# Fitting a minibinder to papillomavirus E6

How can a small protein cover an oily surface that is interrupted by charges? This site on protein E6 of human papillomavirus type 60 mixes phenylalanines, leucines and valines with arginines, lysines and glutamates, so a binder must bury hydrocarbon without stranding polar groups.

The target sequence: MQMEEDRFPTTVADYCSEFDIPLKDLKLKCVFCRFYLTEQQLAAFYIKNLKLVWKNRYCFACCTPCLRLTAKFEAENYFQCMCKGEVLEVLTRIPLSSLSVRCFDCLTLLSFAEKIDCIISGQNFYLVRGRWRSYCRNCIEK

The starting minibinder, 74 residues long: MEKLTPRQIEILERLLPVFARALASGDLDDPEEVARFIEEYERAGSAEERQEVLARFKPFVDRYFPRYFDRMLQ

Predicted structure:
Amino acid sequence: MQMEEDRFPTTVADYCSEFDIPLKDLKLKCVFCRFYLTEQQLAAFYIKNLKLVWKNRYCFACCTPCLRLTAKFEAENYFQCMCKGEVLEVLTRIPLSSLSVRCFDCLTLLSFAEKIDCIISGQNFYLVRGRWRSYCRNCIEK
Amino acid sequence: MEKLTPRQIEILERLLPVFARALASGDLDDPEEVARFIEEYERAGSAEERQEVLARFKPFVDRYFPRYFDRMLQ
């Protein structure tokens, strides 16, 4: 008998695949406010490439209001430094295409094109609790 | 006791009802500690007293959020 480690899926897609549930039927609670996510909030969590939170055997995601509020909390309390995107590769020693950068306001994972957009528009890149932030296309607006 | 900035106060005041909703759900990890912060905040008779409660709440939030937030941002 092979000892099987309980393997918990870490993404919404993997959860739906492993448990054979369509996304529209998936019901997850927010890890912070403990209300169920709406279908729209769960889709937003998925599109942002955020990871599921497992507590014991209970699976949680995070609703959009709590994501924005926690992003503000971290930015206000754990800001470390900022720099221009032009020096980011030298500073981190990571190619821009491989560097994980999340949106300062909504926490979506920025695409390579979005990271370039930040550089072209002159946006700062902020280091918050060891993770880089700038602005996604939806939040960069002007 | 560390003084909170106005932005820190505003954010913590918005977080407190989030924890209150979580407490009502009955499946919160630290229900007694959260209930105490909510009760103290509700009983506070002045802005100064409310800020003192929030100053004690902030270290709890500092310990609570990294537990889950780091996981989500991977």

Every structure and binding outcome here is computed rather than measured. Each candidate is made from the best design so far and compared with it. Swapped residues always belong to the binder, and the partners they touch belong to the target.

## The first and third helices

Is the Ile11→Thr/Pro66→Arg/Met72→Ile candidate a weaker or stronger partner for the target? Ile11 rests on target Lys72, Phe73 and Glu76, Pro66 grazes Arg129, and Met72 lies among Phe32, Phe45, Val53 and Cys62.

Slightly stronger, the prediction suggests, and all three swaps are kept. Thr11 hydrogen-bonds to Glu76, Arg66 has no steady partner, and Ile72 meets Leu50 and Val53 while preserving a backbone bond to Lys51. No single swap can be credited.

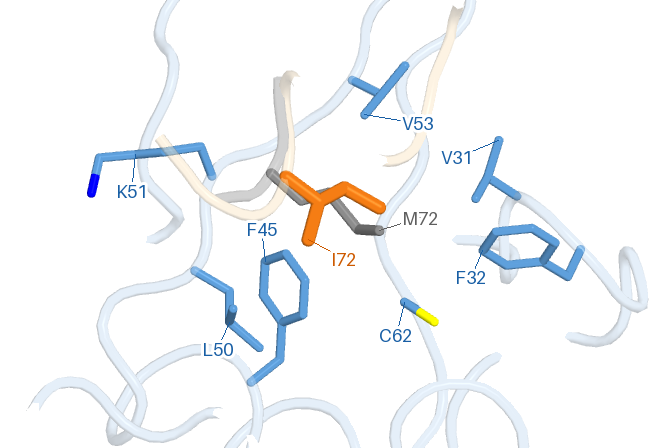
Met72→Ile near target Phe45, Leu50, Lys51 and Val53, with the old side chain gray, the new one orange and target residues blue. Only one of the repeated predictions is pictured each time, with dashes for its possible hydrogen bonds; some don't hold up in repeat predictions, and the text doesn't count them.

Would switching to Arg21→Met/Phe69→Asn/Arg71→Asp improve the design? Arg21 touches target Phe35, Phe69 spans Phe32, Thr70, Glu74 and Leu107, and Arg71 hardly reaches the target.

No, it is predicted to be a lateral change and is not kept. Met21 adds contact with Cys33, while Asp71 stays peripheral. Asn69 hydrogen-bonds to Thr70 and Glu74, perhaps offsetting the lost ring.

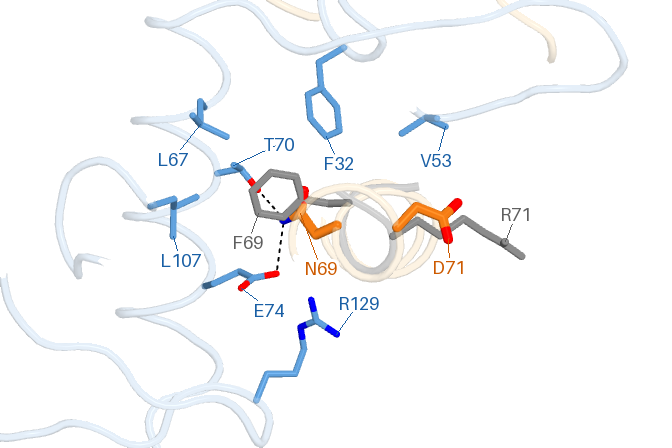
Phe69→Asn/Arg71→Asp with target Phe32, Val53, Thr70 and Glu74.

Does Thr11→Tyr/Asp62→Trp/Asp70→Trp help or hurt? Thr11 hydrogen-bonds to target Glu76 and Asp62 to Tyr78, while Asp70 forms salt bridges with Arg129 and Arg131.

It hurts predicted binding badly and is dropped. The binder shifts, putting Tyr11 on target Pro65 and Leu69, Trp62 on Leu69 and Phe73, and Trp70 on Met1. Three bulky rings probably cannot fit the original arrangement, and Asp70's salt bridges are gone.

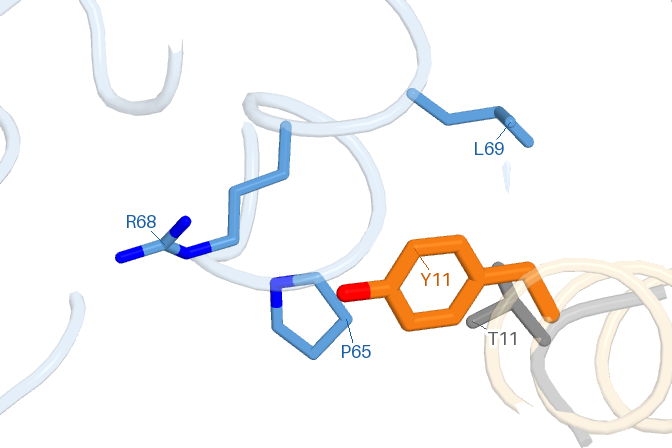
Thr11→Tyr near target Pro65, Arg68 and Leu69, with the old binder laid onto the new pose.

Is Lys58→Ser/Tyr68→Ile likely to hurt the interaction? On the third helix, Lys58 leans on target Asn77, and Tyr68 on Val31 and Val53.

No, modelled binding stays about the same, and the swaps are set aside. Ser58 makes little contact, and Ile68 covers Val31 and Phe32, apparently trading one hydrophobic contact for another.

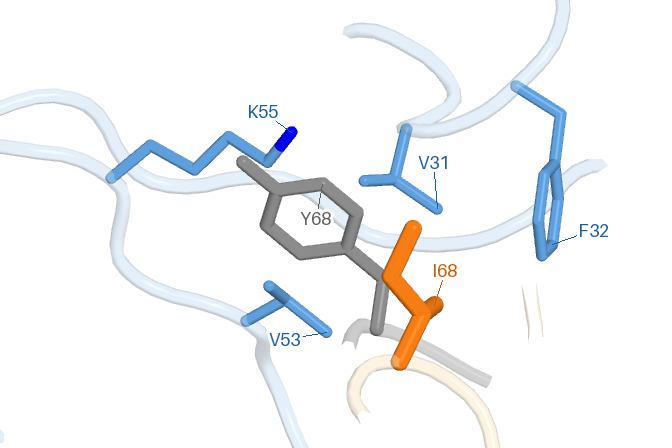
Tyr68→Ile among target Val31, Phe32, Val53 and Lys55.

Does Tyr68→Ser/Ile72→Ala/Leu73→Ile leave binding unchanged? Tyr68 covers target Val31 and Val53, Ile72 touches Leu50 and Val53, and Leu73 lies against Leu107 and Arg131.

Yes, it is essentially unchanged in the prediction, so nothing carries forward. Ser68 hydrogen-bonds to Lys55, and Ile73 takes over Leu50. Backbone bonds to target Lys51 and Arg102 survive, which may be why smaller side chains suffice.

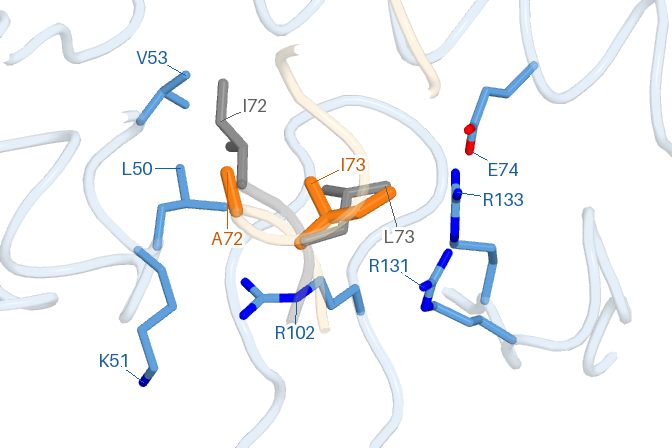
Ile72→Ala/Leu73→Ile beside target Leu50, Lys51, Val53 and Arg102.

Does Thr11→Ile/Ile72→Met make a weaker or stronger partner? Thr11 contacts target Phe73 and Glu76, and Ile72 sits against Leu50 and Val53.

Apparently neither, by prediction, and the best design so far stands. Ile11 regains target Lys72, and Met72 reaches Val53 and Cys62. Since both swaps restore starting residues, the earlier slight gain may come from Pro66→Arg, perhaps because proline strains a helix.

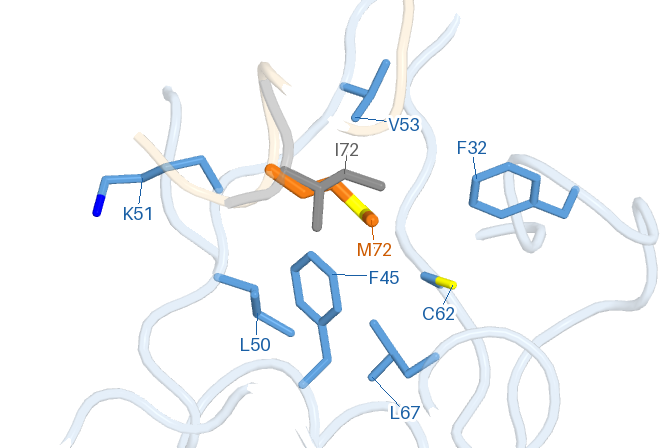
Ile72→Met among target Leu50, Lys51, Val53 and Cys62.

Would adopting Arg7→Lys/Asp62→Tyr/Tyr64→Phe be an improvement? Arg7 pairs with target Glu76, Asp62 bonds to Tyr78, and Tyr64 touches Phe32 while hydrogen-bonding to Arg34 and the Val31 backbone.

No, it is a predicted setback and is discarded. Lys7 loses the salt bridge, Tyr62 lies on Tyr78 and Arg129, and Phe64 keeps only Phe32. Giving up polar bonds at all three positions plausibly explains the decline.

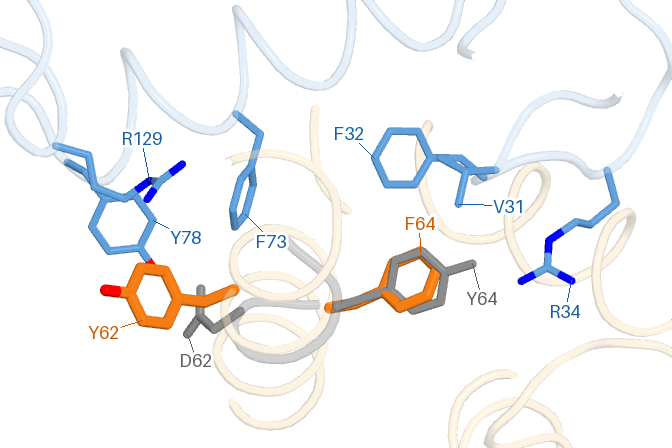
Asp62→Tyr/Tyr64→Phe with target Val31, Phe32, Arg34 and Tyr78.

## The first helix, its loop and the C-terminal end

Does Arg14→Gln/Leu28→Ala/Arg71→Pro help or hurt? Arg14 rests on target Leu69 near the positive Lys72, Leu28 skims Arg34, and Arg71 brushes Lys51 and Val53.

It helps predicted binding, and this becomes the best design so far. Gln14 keeps the leucine contact, Ala28 stays marginal, and Pro71 settles on Val53. Binder Ile72 also reaches Phe45. Less charge repulsion and closer packing may both contribute.

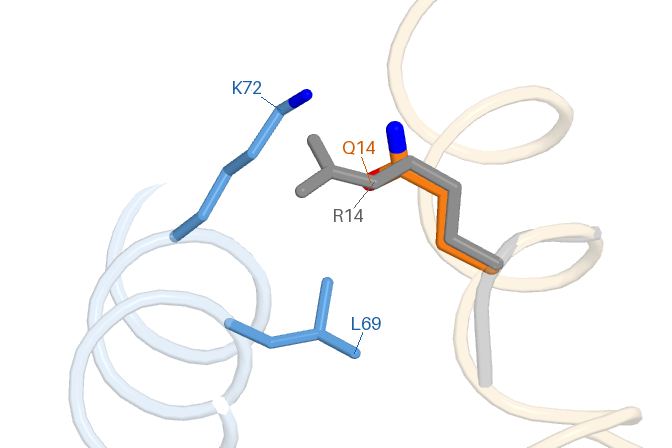
Arg14→Gln beside target Leu69 and Lys72.

Is Asp27→Gln/Tyr68→Trp/Leu73→Arg likely to harm the interaction? Asp27, in the loop, pairs with target Lys29 and Arg34. Tyr68 touches Val31 and Lys55, and Leu73 meets Leu107 and Arg131.

No, binding is expected to stay about level, and the candidate is not kept. Gln27 retains a backbone bond to Arg34, and Trp68 adds Val53. Arg73 pairs with Glu74 but approaches three target arginines, so attraction and repulsion may cancel.

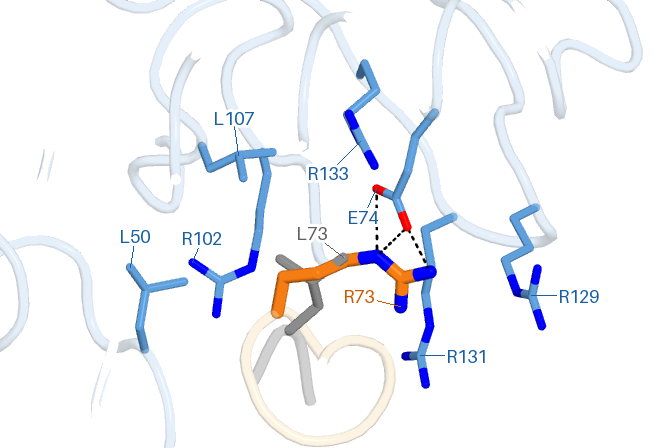
Leu73→Arg near target Glu74, Arg129, Arg131 and Arg133.

Does Pro71→Tyr/Ile72→Tyr/Leu73→Asp leave binding unchanged? Pro71 touches target Val53, Ile72 nestles among Phe45, Leu50 and Val53, and Leu73 rests on Leu107 and Arg131.

No, computed binding goes down, and the swaps are dropped. Tyr71 makes a backbone bond with Lys51, and Asp73 gains salt bridges to Arg102 and Arg133. Tyr72, however, loses Phe45, Val53 and its own Lys51 bond, suggesting that the ring fits this pocket poorly.

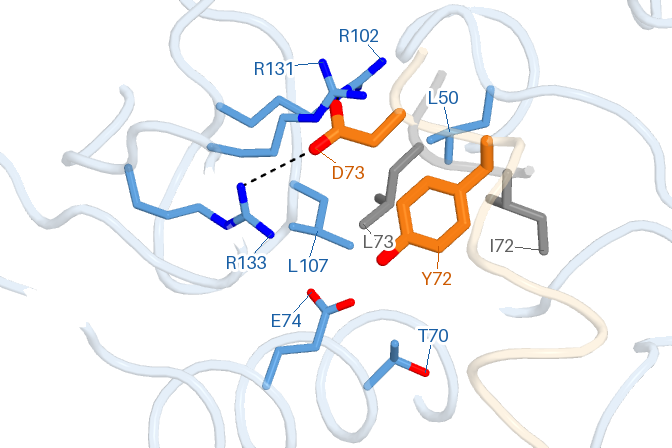
Ile72→Tyr/Leu73→Asp with target Leu50, Thr70, Arg102 and Arg133.

Is the Val18→Ile/Ile72→Glu candidate a weaker or stronger partner? Val18 covers target Phe32 and Cys33 from the first helix, while Ile72 fills the Phe45, Leu50 and Val53 pocket.

Weaker, it appears from the model, so it is rejected. Ile18 adds Cys66, but Glu72 keeps only a backbone bond with Lys51. A carboxylate is costly to bury, which probably explains the lost packing.

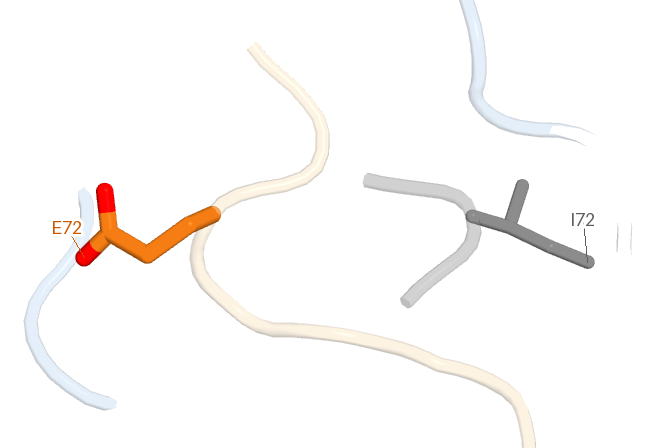
Ile72→Glu with the old binder laid onto the new pose and no target residue near enough to draw.

Would moving to Asp27→Ser/Phe69→Leu/Leu73→Gln improve the design? Asp27 pairs with target Lys29 and Arg34, Phe69 spans Phe32, Leu67, Thr70, Glu74 and Leu107, and Leu73 touches Leu107 and Arg131.

Yes, a slight improvement is predicted, and all three carry forward. Ser27 keeps the backbone bond to Arg34, and binder Leu69 still covers Phe32, Thr70 and Glu74. Gln73 adds hydrogen bonds to Glu74 and Arg133, so a neutral amide may suit this corner of mixed charge.

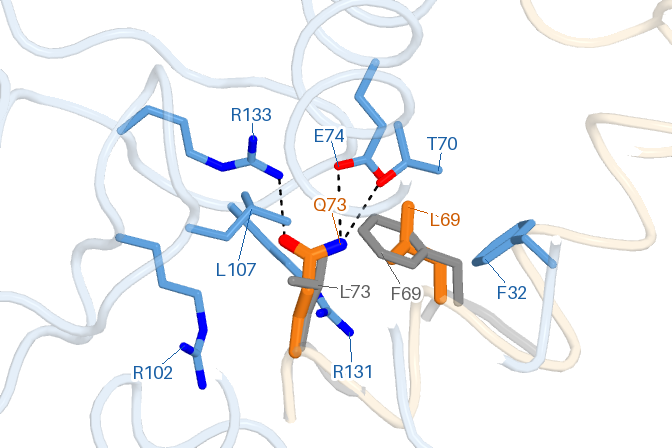
Phe69→Leu/Leu73→Gln among target Phe32, Thr70, Glu74 and Arg133.

Does Glu10→Tyr/Ser27→Trp/Ile72→Tyr help or hurt? Glu10 forms a salt bridge with target Lys72, Ser27 has its backbone bond with Arg34, and Ile72 touches Leu50 and Val53.

It hurts greatly in the prediction and is abandoned. Tyr10 hardly meets the target, Trp27 spreads over Lys29, Arg34 and Tyr58, and Tyr72 extends to Phe32, Leu67 and Thr70. The lost salt bridge and crowding by the rings may outweigh the added contact.

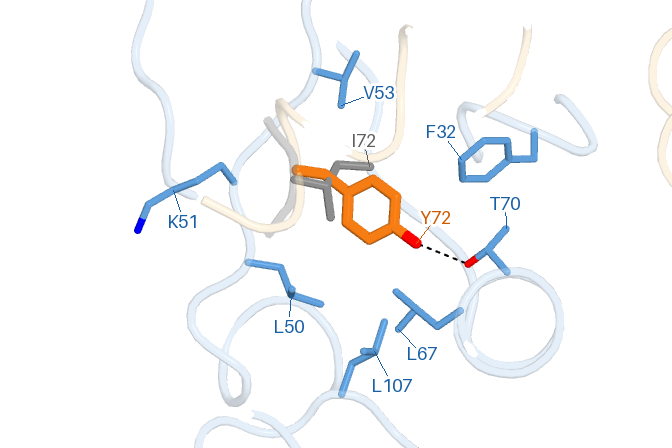
Ile72→Tyr among target Phe32, Leu50, Val53, Leu67 and Thr70.

Is Ile72→Asp/Gln73→Asn likely to hurt the interaction? Ile72 holds target Leu50, Lys51 and Val53, while Gln73 bonds to Glu74, Arg102 and Arg133.

Yes, weaker binding is predicted, and neither swap is kept. Asp72 only grazes Lys51, and Asn73 makes a backbone bond there in place of the glutamine's whole network. An acid again seems unsuited to the hydrophobic pocket.

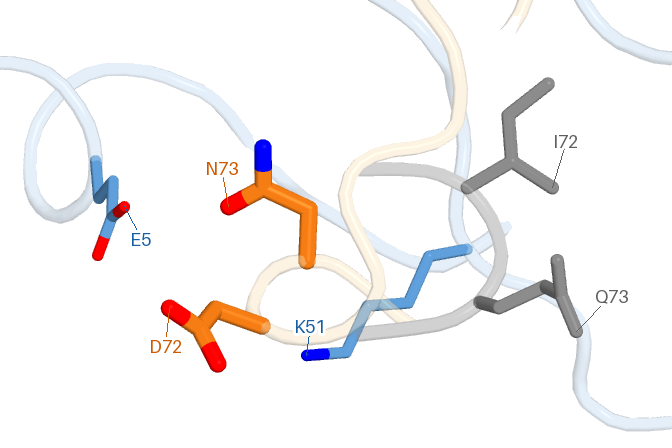
Ile72→Asp/Gln73→Asn near target Glu5 and Lys51, with the old binder laid onto the new pose.

## Around target Phe32 and Phe73

Does Lys58→Tyr/Phe65→Met leave binding unchanged? Lys58 touches target Asn77, and Phe65 sits among Phe32, Thr70, Phe73 and Glu74.

Yes, computed binding is about the same, and the best design so far remains. Tyr58 meets Phe73 and hydrogen-bonds to Asn77. Met65 keeps all the ring's partners but Glu74, suggesting that aromaticity is dispensable here.

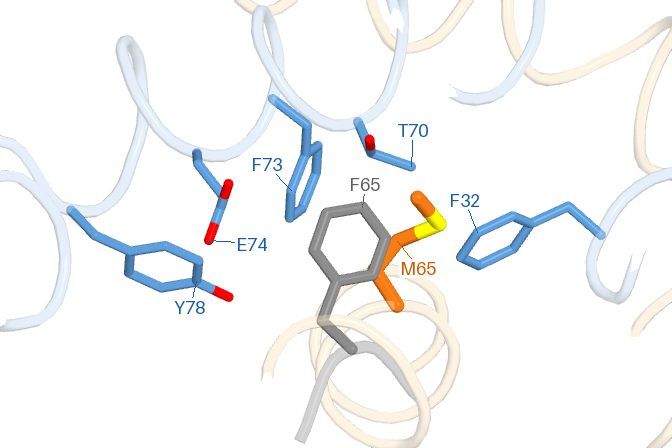
Phe65→Met among target Phe32, Thr70, Phe73 and Glu74.

Does Ala22→Phe/Asp29→Glu/Leu69→Thr give a weaker or stronger partner? Ala22 lies against target Cys33 and Arg34, Asp29 bridges Arg34 and Lys55, and binder Leu69 covers Phe32, Thr70 and Glu74.

Far weaker, the model indicates, and it is dropped. Phe22 loses Cys33, Glu29 loses Arg34, and Thr69 leaves Phe32 while bonding to Glu74 and Arg129. Since an earlier candidate tolerates polar Asn69, disturbance around Arg34 may matter more, though no swap is isolated.

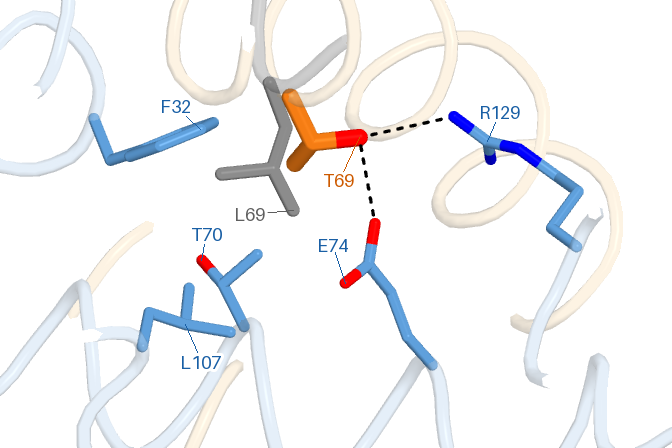
Leu69→Thr with target Phe32, Thr70, Glu74 and Arg129.

Would taking up Arg7→His/Phe65→Lys improve the design? Arg7 rests on target Glu76, and Phe65 contacts Phe32, Thr70, Phe73 and Glu74.

No, it is a large predicted setback and is discarded. His7 still touches Glu76, while Lys65 lies against Phe32 and hydrogen-bonds to Thr70. The likely cost is a positive charge placed in oily surroundings without a salt bridge.

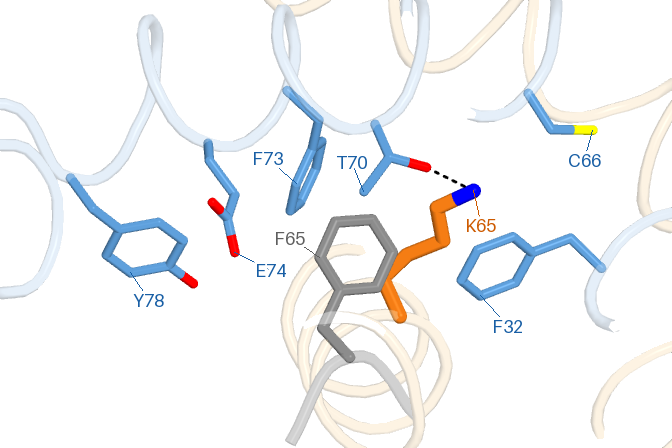
Phe65→Lys among target Phe32, Thr70, Phe73 and Glu74.

Does Asp62→Gly/Phe65→Asn help or hurt? Asp62 hydrogen-bonds to target Tyr78, and Phe65 lies between Phe32, Thr70, Phe73 and Glu74.

It helps slightly in the prediction, and both swaps are kept. Gly62 makes almost no contact, Asn65 hydrogen-bonds to Glu74, and binder Lys58 now reaches Phe73. These additions may compensate for lost packing, but the contacts do not fully explain the gain.

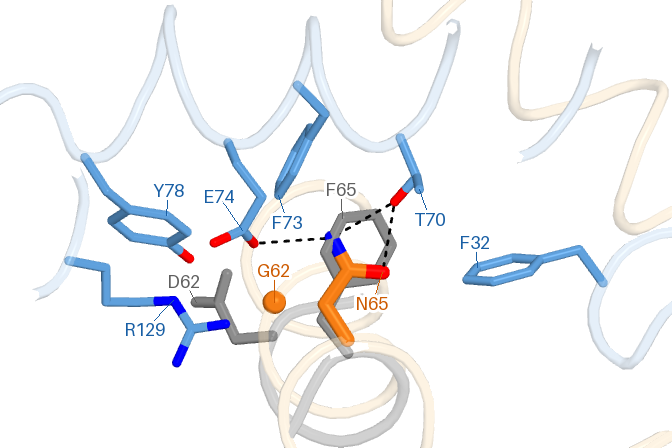
Asp62→Gly/Phe65→Asn with target Phe32, Phe73, Glu74 and Tyr78.

## The whole interface

That last candidate is the best overall, with a confidently modelled interface and far better predicted binding than the starting design.

Its sequence: MEKLTPRQIETLEQLLPVFARALASGSADDPEEVARFIEEYERAGSAEERQEVLARFKPFVGRYNRRYLDPIQQ

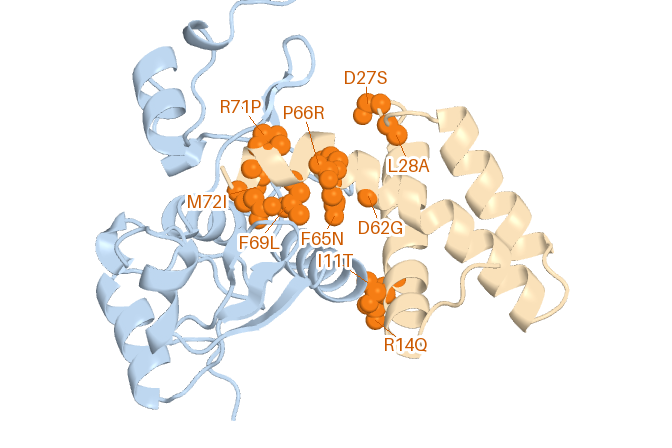
The final complex, with the target pale blue, the binder pale orange and side chains that differ from the start as orange spheres.

What does this target want from a binder? Because swaps come in groups, the preferences are inferences. The predictions favor a hydrophobic face, with binder Leu12, Leu15, Val18 and Val61 covering target Phe32, Leu69 and Phe73. Around it, binder Asp29 pairs with Arg34 and Lys55, Asp70 pairs with Arg129 and Arg131, and Tyr64 hydrogen-bonds to Val31 and Arg34.

At binder position 72, they favor a modest nonpolar side chain such as isoleucine, with the backbone bonded to target Lys51. Neutral polar residues suit the spots beside target charges: Thr11 by Glu76, Gln14 by Lys72, Asn65 by Glu74 and Gln73 by Arg133. Binder positions 58 and 68 appear permissive.

The predictions disfavor candidates with an acid or tyrosine at binder position 72, lysine at 65, or large rings in place of small residues at 22, 62 and 70. Added bulk seems to buy little here if it costs salt bridges and hydrogen bonds.